Target, exo-alpha-sialidase from a Planctomycetota bacterium (possibly one domain of it): MVELADGRLMLNMRNYNRQHTCRAVAFSADGGLTWTPVSYDPVLPEPVCQASIRRYSLDDPNRPGSKNRILFSNPADPKQRTKMTLRLSEDEGKTWPRAKVLWPGPSVYSCLAVLPDGTVLCLYERGEKHPYERISLARIPADQLEK

Starting binder, a 94-residue minibinder: GLLSAEEIRRRAGRSAEELIEKLSGGDEVDVPNPLYDPDDEDEESEEAEFVREALFRIADALILEALAAGGDPREAVRKAERLVRRGRRFLRRH

Backbone model:
């Protein structure tokens, strides 16, 4: 779950309804008391698996060049737990135009952190034959997020 | 088998220390997953996935907190123990 710049909450959920092999999304404008109906985001394919979403930055009028940015990571496949992918949104999750494949093979759970210097850490599970074989920690400097 | 909270904390702490030490040299590092057992038939079960999710979230919070803050791994392990207790109560409800 992430708080949007407009104060709403967004849930981005694993989706058990396989008519849509992508993330399920809902919003709350009242601090989580009520939620919109579930919608589906076809830009975010997912294989019924945990994913991570985190605020990267907020637009700050005192910091030139600052932007609203949100990070997302999951196995970016509609059926299999594979292809761990980090994505960036600059429009509060409406689109995810930037994507970086961290691991093309078996992969499953992930977690995101943002260091004070803007470096992103992604801790995730991956393997060659099985997605749980290893824990990997990727470090993505801020200037790599712009590519 | 189920792992005790002490064993989980010990494994998470060792993995955190190893990843922190390795990361100084590169952009991505990895270690054996201390929760992975290729001989465990239940590794893909709903119960095993639930336990794995809880353990991964706790180990992840400790590793990333230690790296982000430049913190003491021993303090990170103590925080993990508290989160494991809290996380298990939450997961039993859900």

All structures and binding outcomes here are computed, not measured.

## Candidate 1: G26S+D27L

Relative to the starting baseline, G26S+D27L weakens the predicted interaction. Both positions lie in a binder loop beside the target's R139, which G26 grazes and D27 holds through a backbone-to-backbone hydrogen bond. The variant cannot be placed reliably, so its contacts are unknown. Losing glycine's flexibility or aspartate's charge could unsettle this loop.

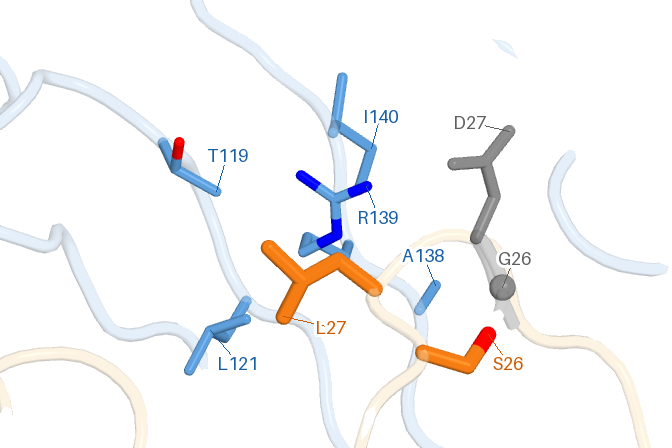
G26S+D27L laid onto the baseline pose near target A138, R139 and I140, with old side chains gray, new ones orange and target residues blue. Only one of the repeated predictions is pictured each time, with dashes for its possible hydrogen bonds; the text counts only contacts that most of the models share.

## Candidate 2: E28I

E28I is predicted to make the binder less potent than the baseline. From the binder's strand, E28 hydrogen-bonds to target Y124 and S136, rests against Y124 and A138, and forms a salt bridge with R126. Isoleucine can supply none of the polar bonds, which probably explains the loss, although its own placement is uncertain.

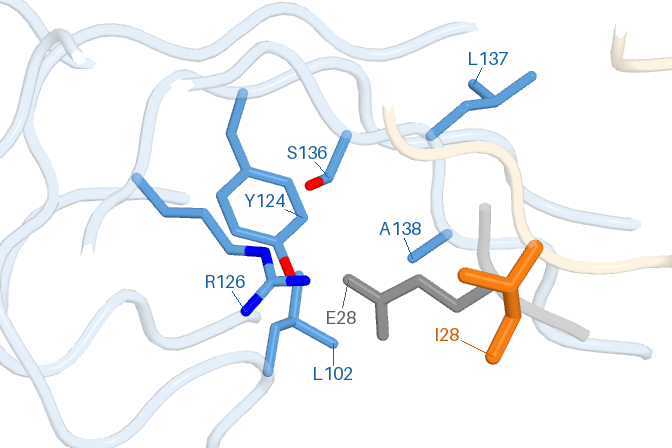
E28I with target Y124, R126, S136 and A138.

## Candidate 3: D27L+E44I

With D27L+E44I introduced, predicted affinity falls sharply. D27 is the backbone partner of target R139, while E44, in another binder loop, only brushes target Y132. No dependable pose emerges. Both substitutions swap an acid for a hydrophobic group, which may suit these loops poorly, but their effects cannot be separated.

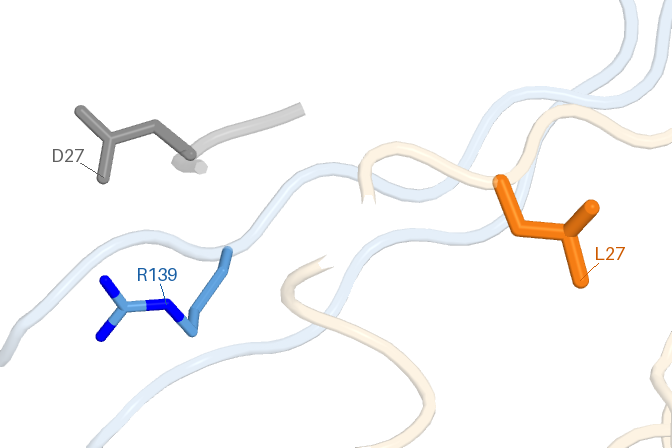
D27L laid onto the baseline pose beside target R139.

## Candidate 4: V31D+E44F

V31D+E44F makes the modelled interaction weaker than the baseline's. V31 pairs its backbone with target I135, and E44 lies at the fringe near target Y132. The new arrangement is unresolved. Aspartate favors strands much less than valine does, so it may disturb the pairing, though the phenylalanine could also contribute.

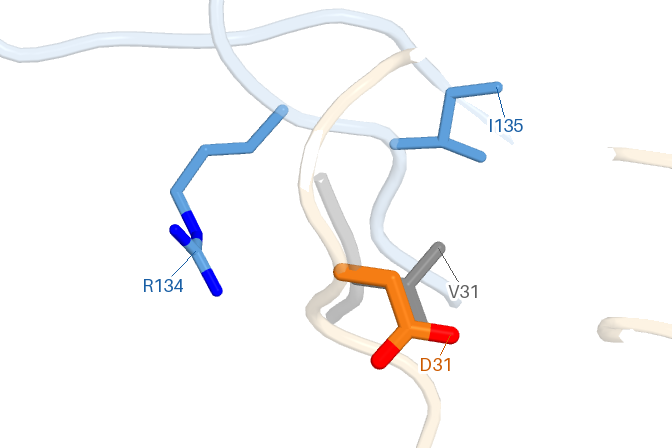
V31D with target R134 and I135.

## Candidate 5: E28D+R52F

E28D+R52F is expected to leave the binder less potent. Aspartate keeps the charge at 28 but may fall short of target Y124 and R126. On the binder's second helix, R52 forms a salt bridge with target E125 and leans on Y132, and phenylalanine cannot keep that charge pair. Without a trustworthy pose, either explanation remains an inference.

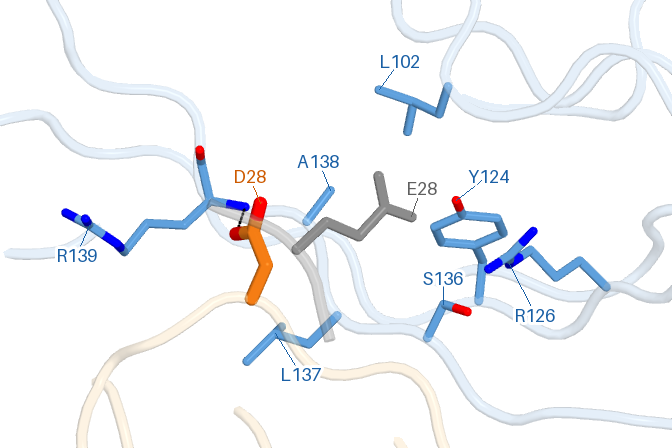
E28D with target Y124, R126 and S136.

## Candidate 6: D27E+V31W

With D27E+V31W in place, computed affinity drops. The original residues bond through their backbones to target R139 and I135, respectively, and the model cannot settle where the variant sits. Glutamate preserves the charge, whereas tryptophan adds considerable bulk that could crowd the paired strands. Neither is tested alone.

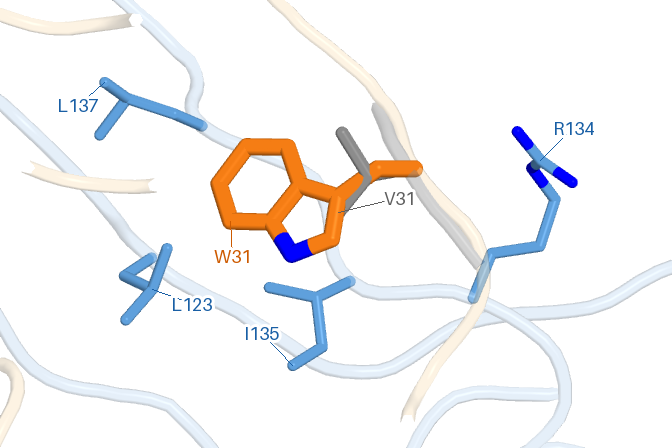
V31W with target L123, R134, I135 and L137.

## Candidate 7: N33D+L67I

Relative to the baseline, N33D+L67I makes the predicted interaction much weaker. N33, just past the binder's strand, hydrogen-bonds to target E125 and to the backbones of Y132 and E133. L67, on the second helix, lies against target L121 and L137.

The variant has no reliable placement. Aspartate would lose asparagine's side-chain donor and bring a negative charge near the target's E125, a plausible penalty. Isoleucine's branching may also fit the helix less well.

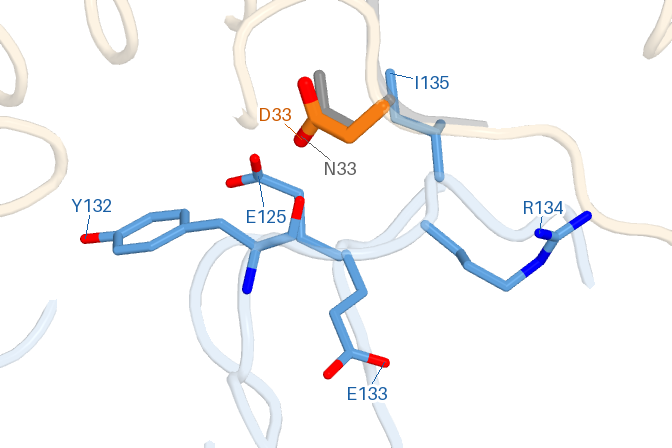
N33D with target E125, Y132, E133, R134 and I135.

## Candidate 8: L64R

L64R is predicted to make the binder more potent. On the second helix, L64 touches target C111 and A113. Arginine retains only the A113 contact and comes near the like-charged target R54. Elsewhere, binder P34 leaves target I135, and binder E49 and E53 lose their salt bridges to target R14.

These contacts do not explain the gain, which nonetheless belongs to this single substitution. L64R enters the baseline.

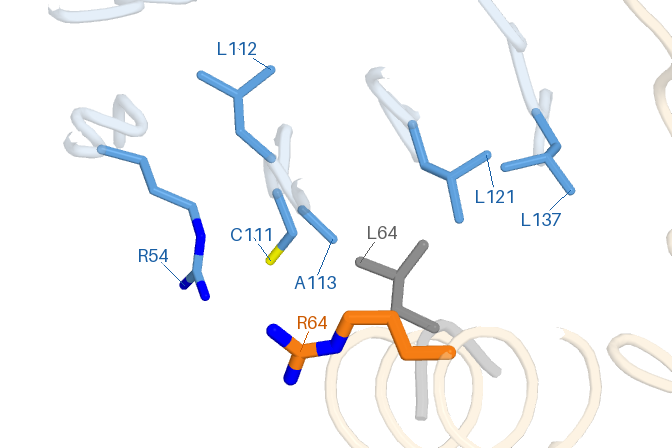
L64R with target R54, C111 and A113.

## Candidate 9: D27S+I63K

With D27S+I63K introduced, predicted affinity falls far below the new baseline. D27 supplies the backbone bond to target R139, and I63 extends from the second helix onto target L123 and L137. The variant's pose is uncertain. Burying lysine's charge between two leucines would probably be costly, although serine may share the blame.

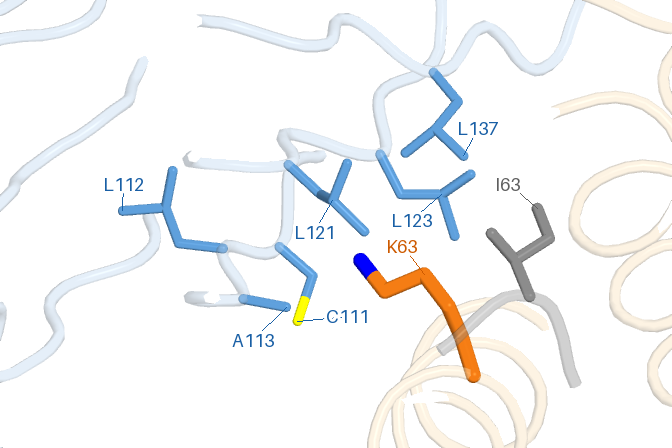
I63K with target L121, L123 and L137.

## Candidate 10: D27N+E28K

D27N+E28K greatly weakens the modelled interaction. Two neighboring acids disappear, one beside target R139 and the other bonded to target Y124, S136 and R126. No convincing placement is found. Lysine at 28 would turn attraction to R126 into repulsion, a likely cause, though D27N is not assessed separately.

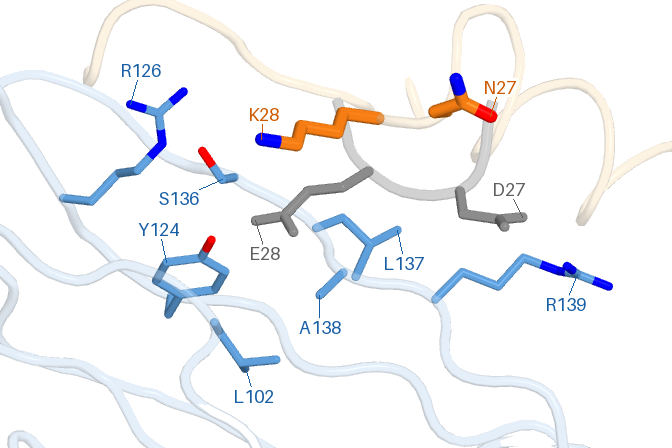
D27N+E28K with target Y124, R126, S136 and R139.

## Candidate 11: V29W+I63Y

V29W+I63Y is expected to render the binder far less potent. V29 hydrogen-bonds through its backbone to target S136 and L137, while I63 covers target L123 and L137. The new contacts cannot be established. Two large aromatic groups converging on the same patch may simply overfill it.

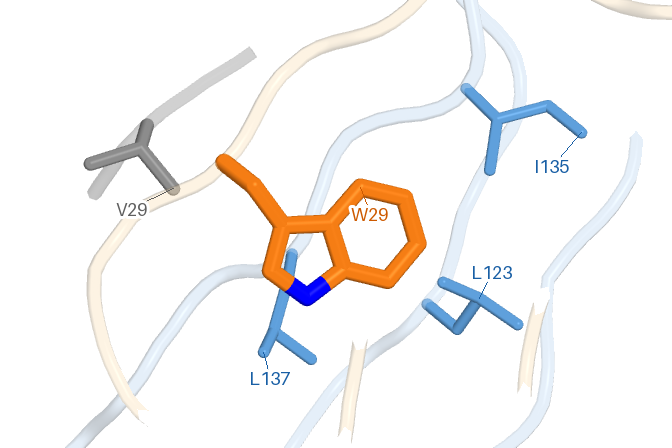
V29W with target L123, I135 and L137.

## Candidate 12: D30T+F56L

With D30T+F56L introduced, computed affinity rises substantially. On the binder's strand, D30 forms salt bridges with target R126 and R134. Threonine gives these up, stays against R134 and S136, and adds a hydrogen bond to S136. Its preference for strands may also steady the backbone pairing.

On the second helix, leucine keeps F56's contacts with target Y109, S110, C111, L123 and E125, trading Y124 for I135. The smaller side chain may let the helix seat better: binder R52 regains its salt bridge to target E125, albeit near the like-charged R81, and binder L67 reaches target L115. Binder K22 also moves away from the like-charged target R134. The credit cannot be divided, and both substitutions join the baseline.

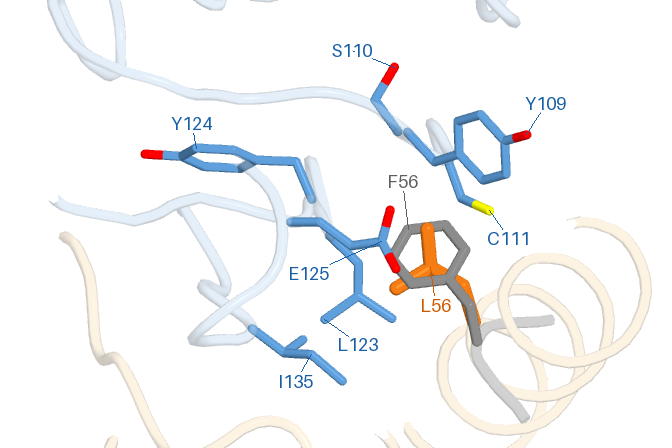
F56L with target Y109, S110, C111, L123, E125 and I135.

## Candidate 13: E53D+D60V

Relative to the baseline, E53D+D60V strengthens the predicted interaction. Both positions are on the second helix. Aspartate keeps E53's contact with target Y109 and adds a hydrogen bond to target Q50. Valine touches target C111, as D60 does, and also L123, plausibly a better match because it removes a charge from a nonpolar patch.

Binder L19 and V31 now meet target I135, while binder L56 leaves it and binder E49 loses its salt bridge to target R81. Neither substitution is isolated, and both are carried forward.

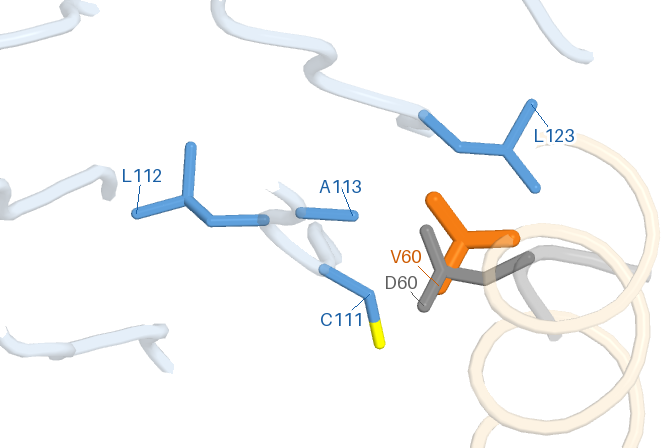
D60V with target C111, L112, A113 and L123.

## Candidate 14: E28V

E28V is predicted to make the binder less potent. Valine retains only the contact with target A138, giving up E28's hydrogen bond and packing with Y124 and its salt bridge with R126. Binder L23 and G25 also lose hold of target R139. New hydrogen bonds from binder T30 and N33 to target R126 and E125, respectively, apparently do not compensate. Together with E28I, this suggests that the position needs glutamate's polar bonds.

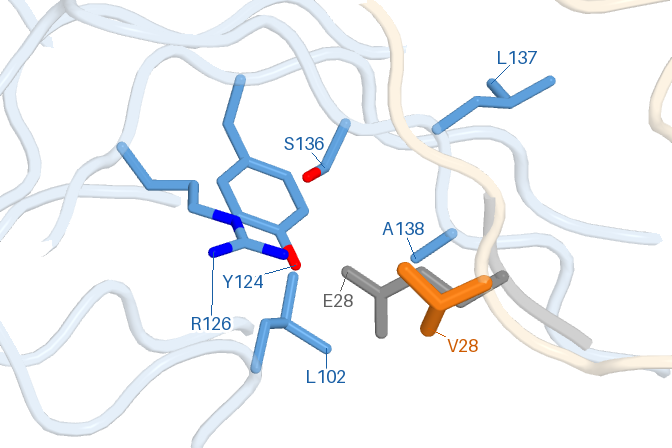
E28V with target Y124, R126, S136 and A138.

## Candidate 15: E44D+F50A

With E44D+F50A introduced, predicted affinity holds about steady. In the binder's loop, E44 only skims target R81, whereas aspartate forms a salt bridge with it. Position 50, on the second helix, makes no consistent target contact as either residue. An exposed salt bridge may be worth little against competing water, or the two effects may cancel. The baseline stays as it is.

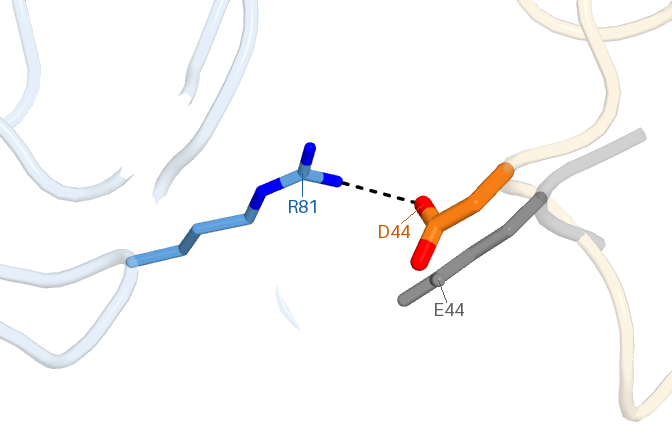
E44D with target R81.

## Overall result

The best design is candidate 13, carrying D30T+E53D+F56L+D60V+L64R. It is predicted to bind far better than the starting binder, with a confidently modelled interface.

Final sequence: GLLSAEEIRRRAGRSAEELIEKLSGGDEVTVPNPLYDPDDEDEESEEAEFVRDALLRIAVALIREALAAGGDPREAVRKAERLVRRGRRFLRRH

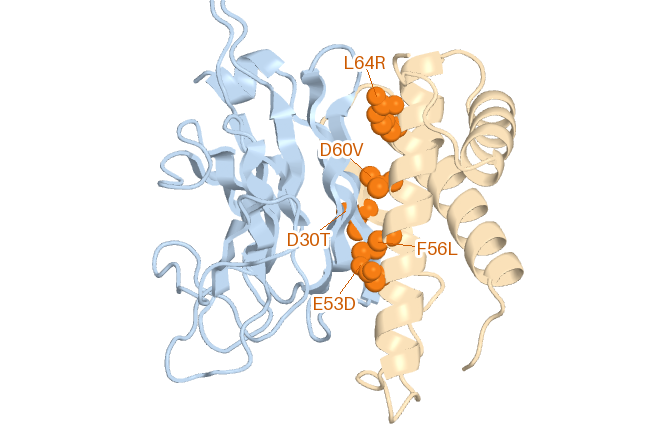
The final complex, with the target pale blue, the binder pale orange and side chains that differ from the start as orange spheres.

## What this target wants

The predictions favor a binder that pairs its backbone with the target's E133–R139 stretch, through D27, V29, V31 and N33. Compact, strand-friendly side chains suit positions 29 to 31, with T30 also bonding to target S136. The clearest side-chain preference is glutamate at 28, reaching target Y124 and R126. Asparagine at 33 appears worth keeping.

Alongside the strand, they favor a helix presenting aliphatic L56, V60, I63 and L67 to the patch around target C111, L115, L121, L123 and L137. Polar residues suit its borders: binder E49 pairs with target R14, R52 with E125, and D53 with Q50. Binder R64 touches target A113 and, in the final model, hydrogen-bonds to the backbone of V114.

The predictions disfavor replacing E28, putting charge into the nonpolar patch, or adding large aromatics at 29, 31 or 63. Every candidate that alters D27 also fares worse. Apart from E28, these warnings rest on paired substitutions with uncertain poses, so they are tentative. Extra salt bridges are no guarantee of better predicted binding, and the evidence leans toward well-fitted packing instead.